The target is a four helix bundle protein from Bacillaceae: MTIEIDRFRKLNLYKQAIRFTHQVLDWTNENLDEIGRKECVWIRKMAMDIPRSIAKAAAEINVRNKYKKLNRGKEALQKVVPVLKHYGMDDNDLSVELLKLFNGYFGLLNRKKNANRG

The starting binder is a nanobody, numbered sequentially along its chain: EVQLVESGGGVVQPGGSLRLSCAASGSTSDIAFMAWYRQAPGKQRELVALILSSGSTTSADSVKGRFTISRVNAKDTVYLQMNSLRPEDTALYYCYMVKVPNEIVSDYWGQGTLVTVSS

Backbone model:
């Protein structure tokens, strides 16, 4: 059931990324004065890049390119989370869950790449 | 058009200290923050410490109390003072800078400087 597992993981990864992005955007709207303008612009861009990168990866047929697109989303997550914690945002461990989902999907892609090579 | 050049990496014994520096060249206006990241072999890149334009700093839990990030305002140079080094701190350390001119995000990475902590 490799196809079913792959589809399930992509759907859940995207859904959790959207939830995370909404939490971040709502939080920045409520905390703009404390964050600083430049930091807020960057935070919002990083948050939106996460689901955007997942969506772009879903459109990729080539596994190597899919990996690159997903990695951009994971990097955005890893960049932004420490800044959010600095400003005191509590995400109820959603960012930890999201990172685990990314890592799980990368593992699946690596197994597919190795299987295709024989 | 910013270039980041790290220096100060090397080999040190456990319990030792190192100071990393990151010099920015080119246009350094509109900096939102600067940070240090690291990547150990076979592991993912992780944040070590960051310093905001306000001067406020934060560090990862794994290095809190041992590593301190600082910035020299006149030079746009960022330092990472690393004390009480452990073998698990062995990694390639990268400088990272974020600029937001006219609300457009630009980010820059250095090439990295290697820190090895071993007996």

All structures and binding outcomes here are computed predictions, not experimental measurements.

The binder's L52, in CDR2, grazes the target's E39, H86 and Y87. Is the L52→M variant worth synthesizing for tighter binding?

Probably not; predicted binding is about the same, so the starting design remains the incumbent, the best so far. Methionine rests against target E39 and Y87, while binder Y37 loses contact with target K79, and the two changes may offset each other.

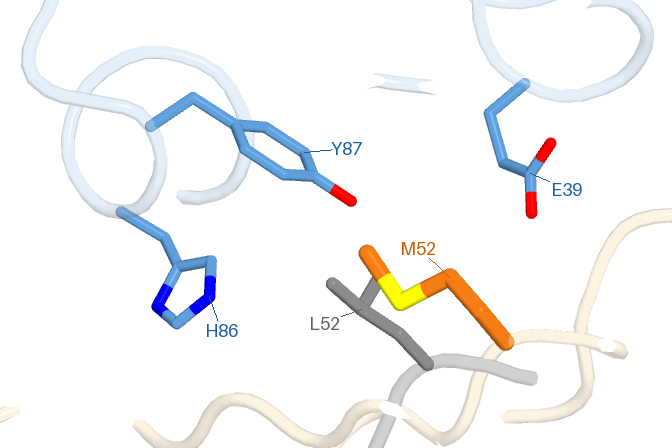
L52→M is shown with the old side chain in gray, the new one in orange, and target E39, H86 and Y87 in blue. Only one of the repeated predictions is pictured each time, with dashes for its possible hydrogen bonds; the discussion ignores those that don't recur across predictions.

S56, in the binder's CDR2, has no lasting contact with the target. Would I regret ordering S56→Q?

Not really; modelled binding is essentially unchanged, and the incumbent stays. Glutamine finds no regular partner either, which probably explains the neutral result. Binder Y37 again loses touch with target K79.

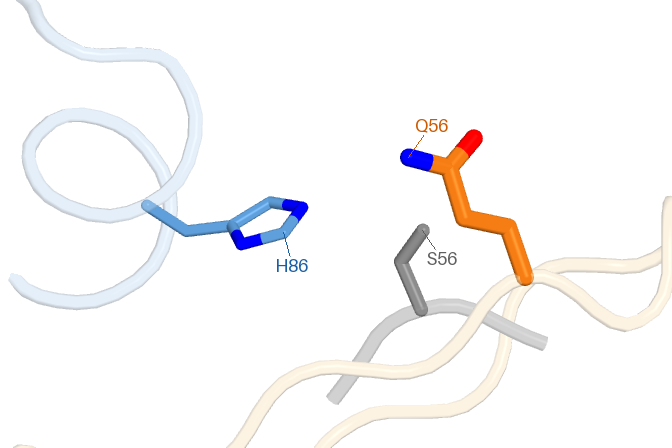
S56→Q is shown with target H86.

The binder's A32, in CDR1, lies against target K38. Is A32→Y expected to increase affinity?

No; a decrease is expected. Tyrosine contacts target E39 and W42 instead of K38. Elsewhere, binder Y96 gains a hydrogen bond to target K79, and binder T58 leaves target H86. The ring may be too bulky to fit without shifting the interface.

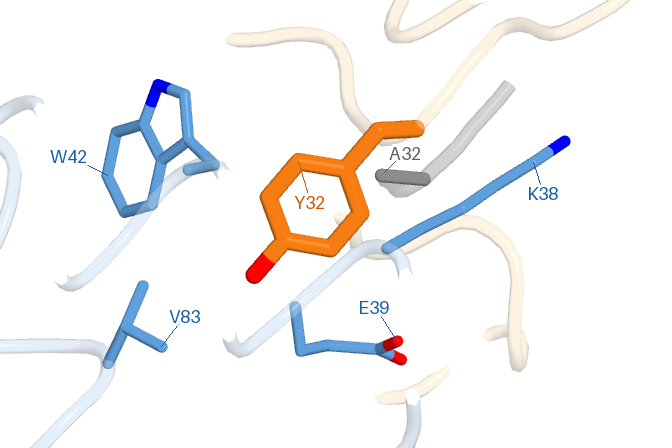
A32→Y is shown with target K38, E39, W42 and V83.

E103, in the binder's CDR3, forms a salt bridge with target R37. Is E103→R worth making for a tighter hold?

Probably not; computed binding hardly moves, and the mutation is not kept. Arginine puts a positive charge near the positive target R37. That this reversal is tolerated suggests the bridge contributes little, perhaps because water screens the charges.

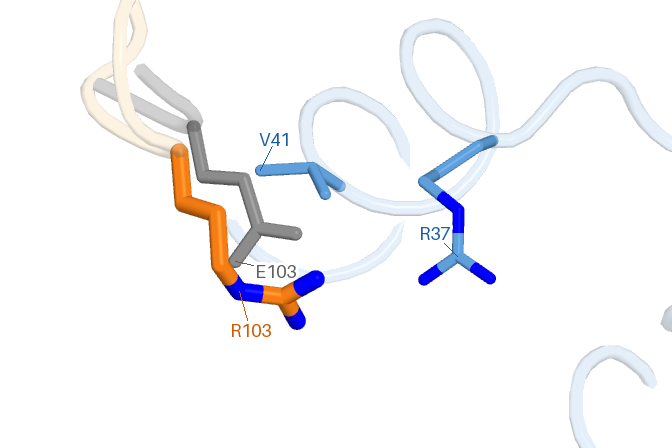
E103→R is shown with target R37 and V41.

D107, in the binder's CDR3, forms a salt bridge with target K79. Is D107→Y an order I would regret?

Probably; predicted binding gets worse. Tyrosine reaches target M46 but gives up the bridge, and binder D30 also loses its bridge to target K38. The new nonpolar contact apparently cannot make up for the lost charge pairing.

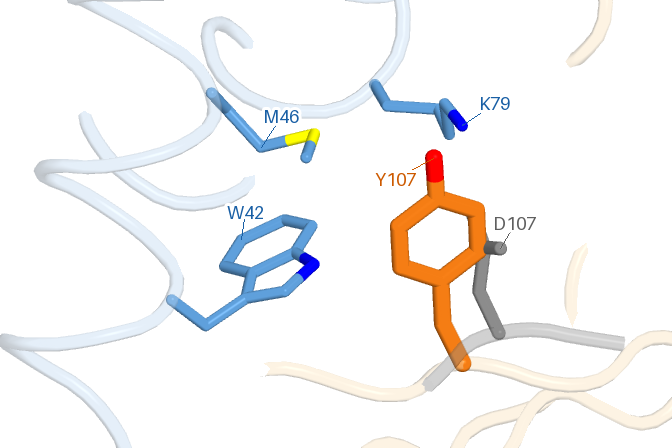
D107→Y is shown with target W42, M46 and K79.

The binder's S53, in CDR2, hydrogen bonds to target E39. Should S53→N raise affinity?

No; little change is expected, and the incumbent stands. Asparagine makes no persistent target contact, and binder Y37 comes away from target K79. The serine's hydrogen bond seems dispensable, possibly because water can replace it.

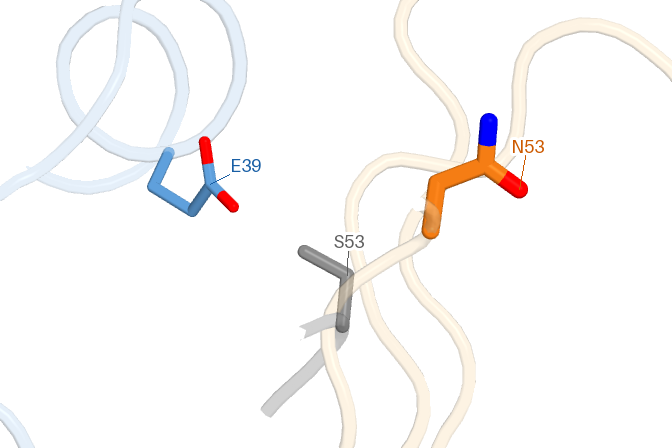
S53→N is shown with target E39.

F33, in the binder's CDR1, sits against target W42. Is F33→K worth synthesizing to strengthen binding?

No; it is predicted to bind far worse. The variant cannot be placed reliably on the target, so its contacts are unknown. A likely cause is that a charged group, which is costly to bury, replaces a hydrophobic partner for the tryptophan.

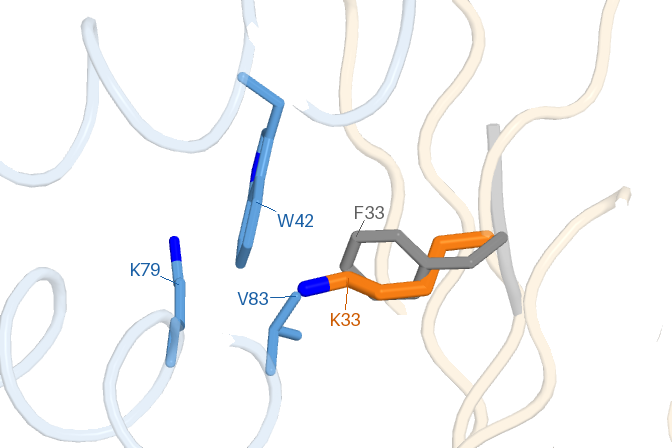
F33→K is shown laid onto the earlier design's pose, with target W42, K79 and V83.

The binder's V105, in CDR3, nestles among target V41, W42 and K45. Would I be sorry to have ordered V105→Y?

Probably; modelled binding weakens. Tyrosine keeps target W42 and K45 but trades V41 for M46. Binder E103 gains packing against target R37, while binder W109 leaves target K79. The large ring seems unable to sit where the compact valine does.

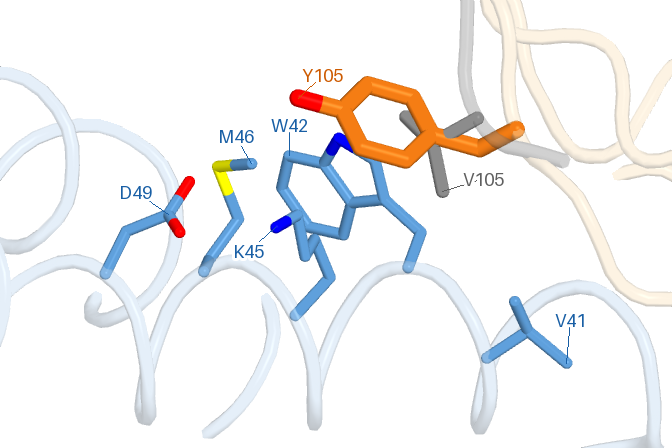
V105→Y is shown with target V41, W42, K45, M46 and D49.

Is V105→Q, which replaces the same binder valine beside target V41, W42 and K45, expected to increase affinity?

No; a large decrease is expected. Of those partners, glutamine retains only W42. Binder Y96 loses contact with target K79, though binder S53 gains a backbone hydrogen bond to target E39. A flexible, polar amide is probably a poor match for this largely nonpolar patch.

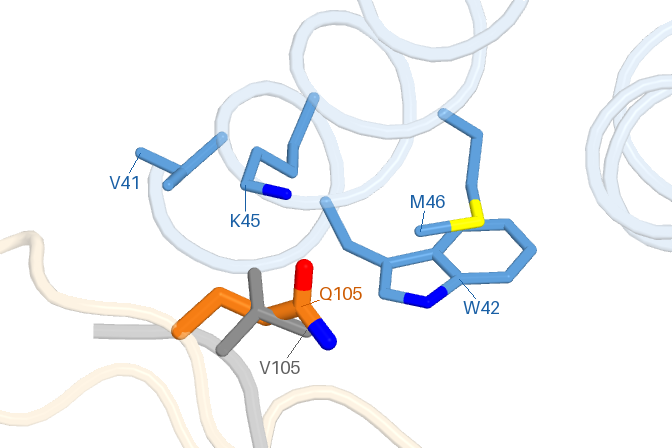
V105→Q is shown with target V41, W42, K45 and M46.

Given that the binder's F33 leans on target W42, would I regret ordering F33→L?

Not really; predicted binding is about level, and the incumbent is retained. Leucine also contacts target W42. Taken with the lysine result, this suggests that the position needs a hydrophobic side chain but not necessarily an aromatic one.

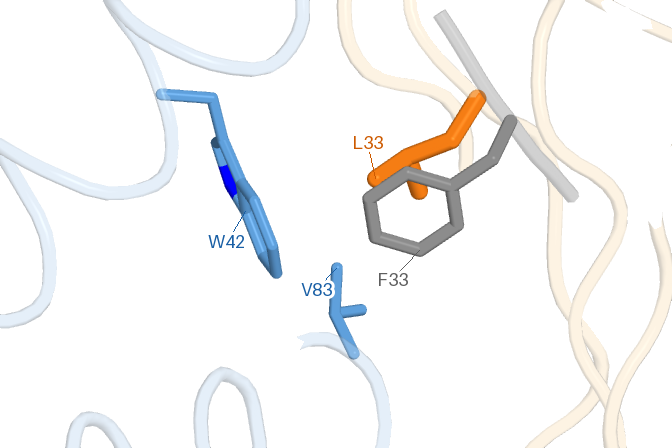
F33→L is shown with target W42 and V83.

Y96, in the binder's CDR3, lies against target K79. Is Y96→E worth making if I want tighter binding?

No; computed binding is much worse. Glutamate does form a salt bridge with target K79, but binder D30 loses its bridge to target K38 and binder V105 slips off target V41. The tyrosine ring may support the surrounding interface in a way that a charge pair cannot.

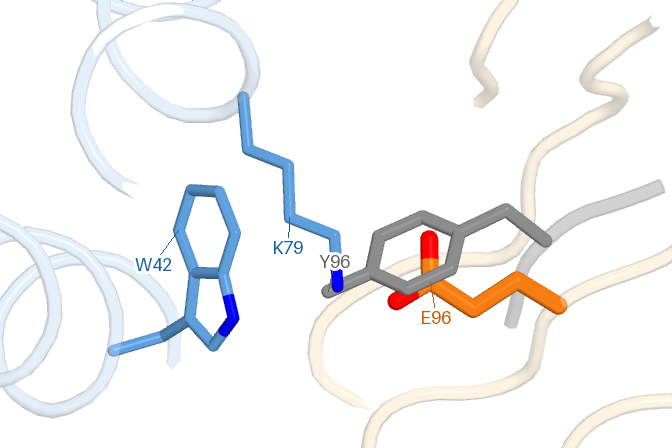
Y96→E is shown with target W42 and K79.

The binder's L52 only brushes target E39, H86 and Y87. Is L52→Y something I would regret ordering?

Not really; modelled binding stays much the same, and the mutation is not adopted. Tyrosine makes fuller contact with target H86 and Y87, while binder Y37 loses target K79. The site appears to accept extra bulk without benefiting from it.

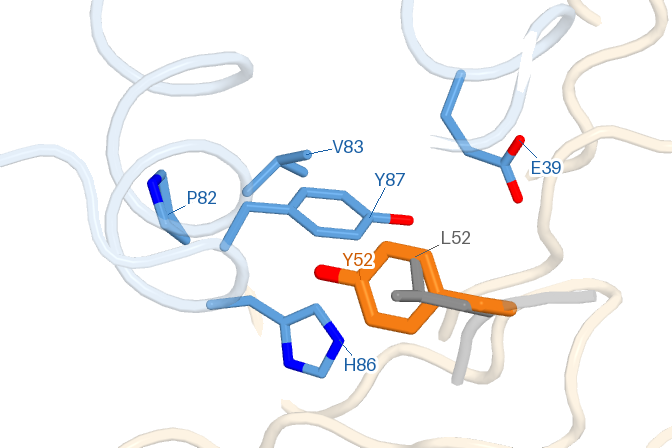
L52→Y is shown with target E39, P82, V83, H86 and Y87.

The binder's D107 pairs its negative charge with target K79. Is D107→E expected to increase affinity?

Yes, an increase is expected, and this variant becomes the incumbent on which further mutations are made. Glutamate keeps the salt bridge, although binder W109 loses contact with target K79. The extra methylene may let the charges meet with less strain, but the contacts alone do not explain the gain.

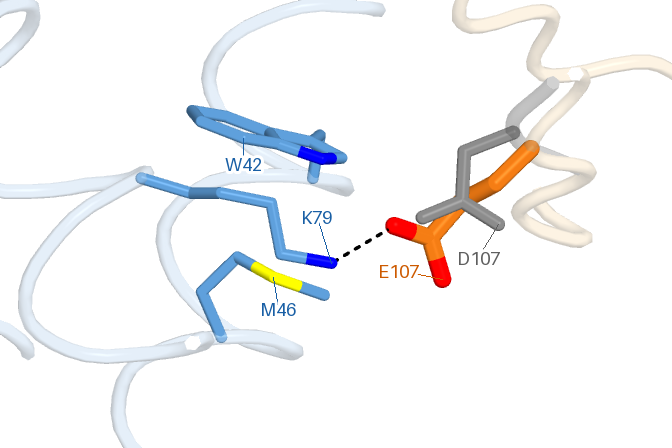
D107→E is shown with target W42, M46 and K79.

In this incumbent, D30 in CDR1 grazes target K38, S53 hydrogen bonds to target E39, and V100 in CDR3 rests on target K38 and V41. Is a variant combining D30→Y, S53→Y and V100→E worth synthesizing?

No; it is predicted to bind far worse. Binder Y30 has no stable partner, and binder Y53 gives up the hydrogen bond to lie against target K38. Binder E100 keeps the valine's partners and adds a hydrogen bond to the backbone of target W42, while framework Q44 loses its hydrogen bond to target K74. Burying a charge beside target V41 could be costly, but no single mutation can be blamed.

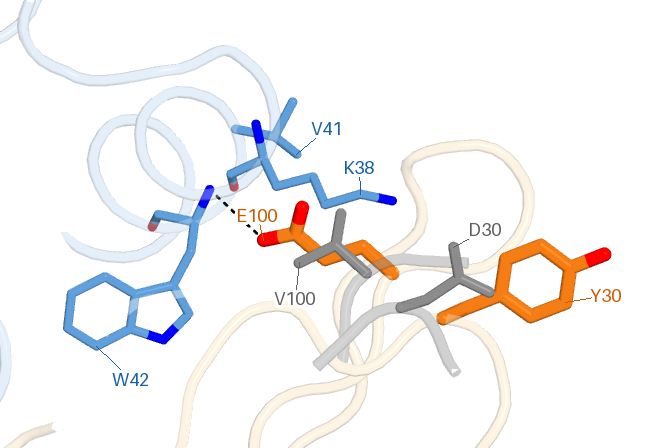
V100→E and D30→Y are shown with target K38, V41 and W42.

With the binder's D30 only just reaching target K38, would I regret ordering D30→N?

Not really; predicted binding is essentially unchanged, and the incumbent keeps its aspartate. Asparagine touches target K38 just as lightly, so the negative charge seems to matter little here.

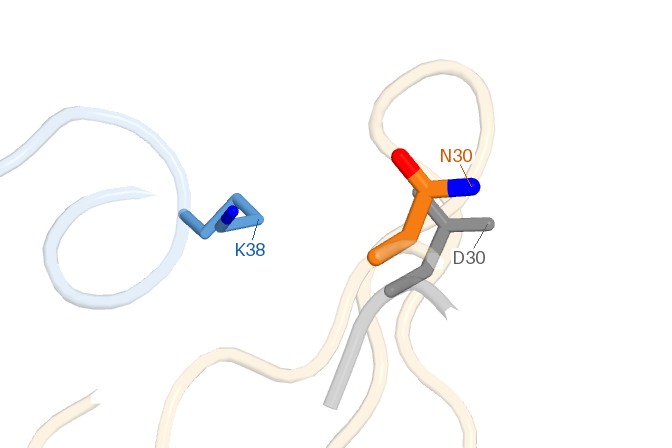
D30→N is shown with target K38.

V98, in the binder's CDR3, contacts target W42. Should V98→W increase affinity?

No; a large drop is expected. Tryptophan touches both target V41 and W42, but binder V105 loses those same partners. The big ring probably crowds out a neighbour that fits the patch better.

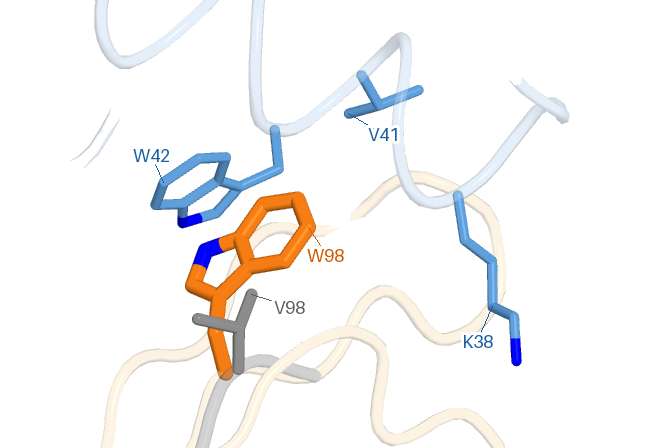
V98→W is shown with target K38, V41 and W42.

The incumbent's V105 fits against target V41, W42 and K45. Is V105→F worth making for tighter binding?

No; modelled binding is far weaker. Like tyrosine, phenylalanine contacts target W42, K45 and M46. The loss comes despite new contacts from binder L50 to target V83 and from binder W109 to target K79. All three replacements for this valine lose target V41, suggesting that shape matters as well as hydrophobicity.

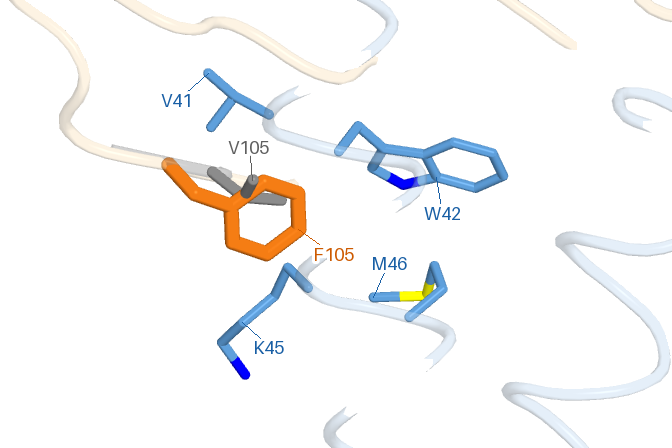
V105→F is shown with target V41, W42, K45 and M46.

In the incumbent, D30 brushes target K38, L52 now rests on target H86 and Y87, and T58 in CDR2 lies against target H86. Would I regret ordering D30→N, L52→M and T58→S together?

No; predicted binding improves, and all three pass into the new incumbent. Binder N30 and M52 keep their predecessors' contacts, while S58 stays against target H86 and adds a hydrogen bond to it. Binder F33 gains contact with target V83, and binder L50 with target V83 and H86. The smaller serine may let CDR2 settle closer, but T58→S is not tested alone, so the credit belongs to the combination.

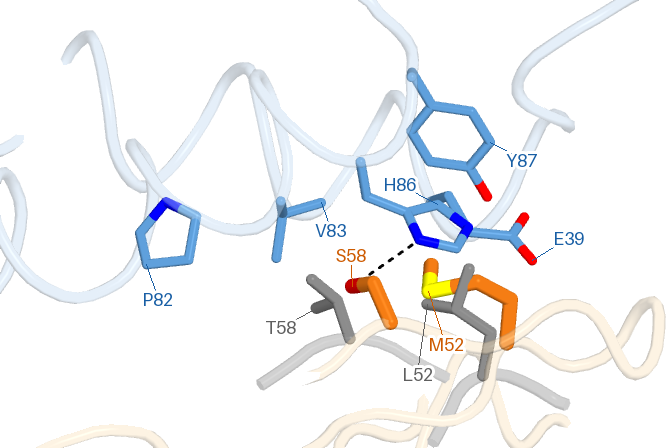
L52→M and T58→S are shown with target E39, P82, V83, H86 and Y87.

The binder's V98 still sits against target W42. Is V98→A expected to increase affinity?

Yes, an increase is expected, and the variant becomes the incumbent. Alanine keeps the contact, and binder Y96 gains packing against target W42 and K79. Trimming this side chain plausibly makes room for its neighbours, consistent with the apparent crowding by tryptophan.

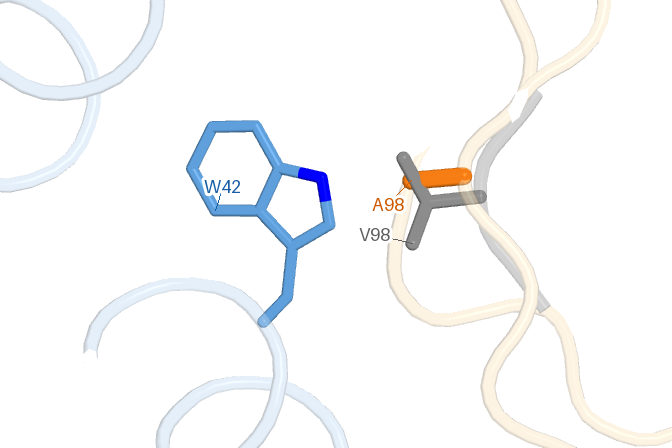
V98→A is shown with target W42.

The best design overall carries D30→N, L52→M, T58→S, V98→A and D107→E. It is predicted to bind far better than the starting nanobody, and its interface is modelled with confidence.

Its sequence is: EVQLVESGGGVVQPGGSLRLSCAASGSTSNIAFMAWYRQAPGKQRELVALIMSSGSTSSADSVKGRFTISRVNAKDTVYLQMNSLRPEDTALYYCYMAKVPNEIVSEYWGQGTLVTVSS

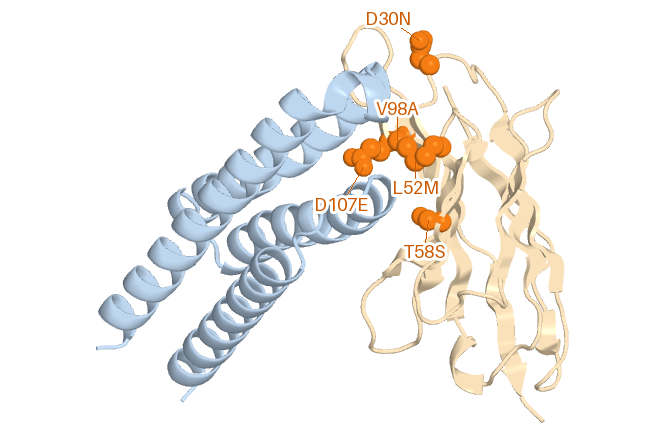
The whole final complex is shown with the target in pale blue, the binder in pale orange, and the side chains that differ from the start as orange spheres.

Against this helical target, the predictions favor a snug hydrophobic fit around target V41 and W42. On the binder, that means phenylalanine or leucine at 33, tyrosine at 96, a small residue such as alanine at 98, and valine at 105. They also favor an acid at binder position 107, preferably glutamate, to pair with target K79. Around target V83, H86 and Y87, the preferred arrangement has binder L50 and M52 providing packing and S58 a hydrogen bond, though M52 and S58 show a benefit only as a set with N30.

The predictions argue against large rings at binder positions 32, 98 and 105, against charged or polar replacements like those tried at 33, 96 and 105, and against trading the acid at 107 for a ring. Single mutations at binder positions 30, 52, 53, 56 and 103 make little computed difference. A new contact, even a salt bridge, is not favored when it costs the close fit around target V41 and W42.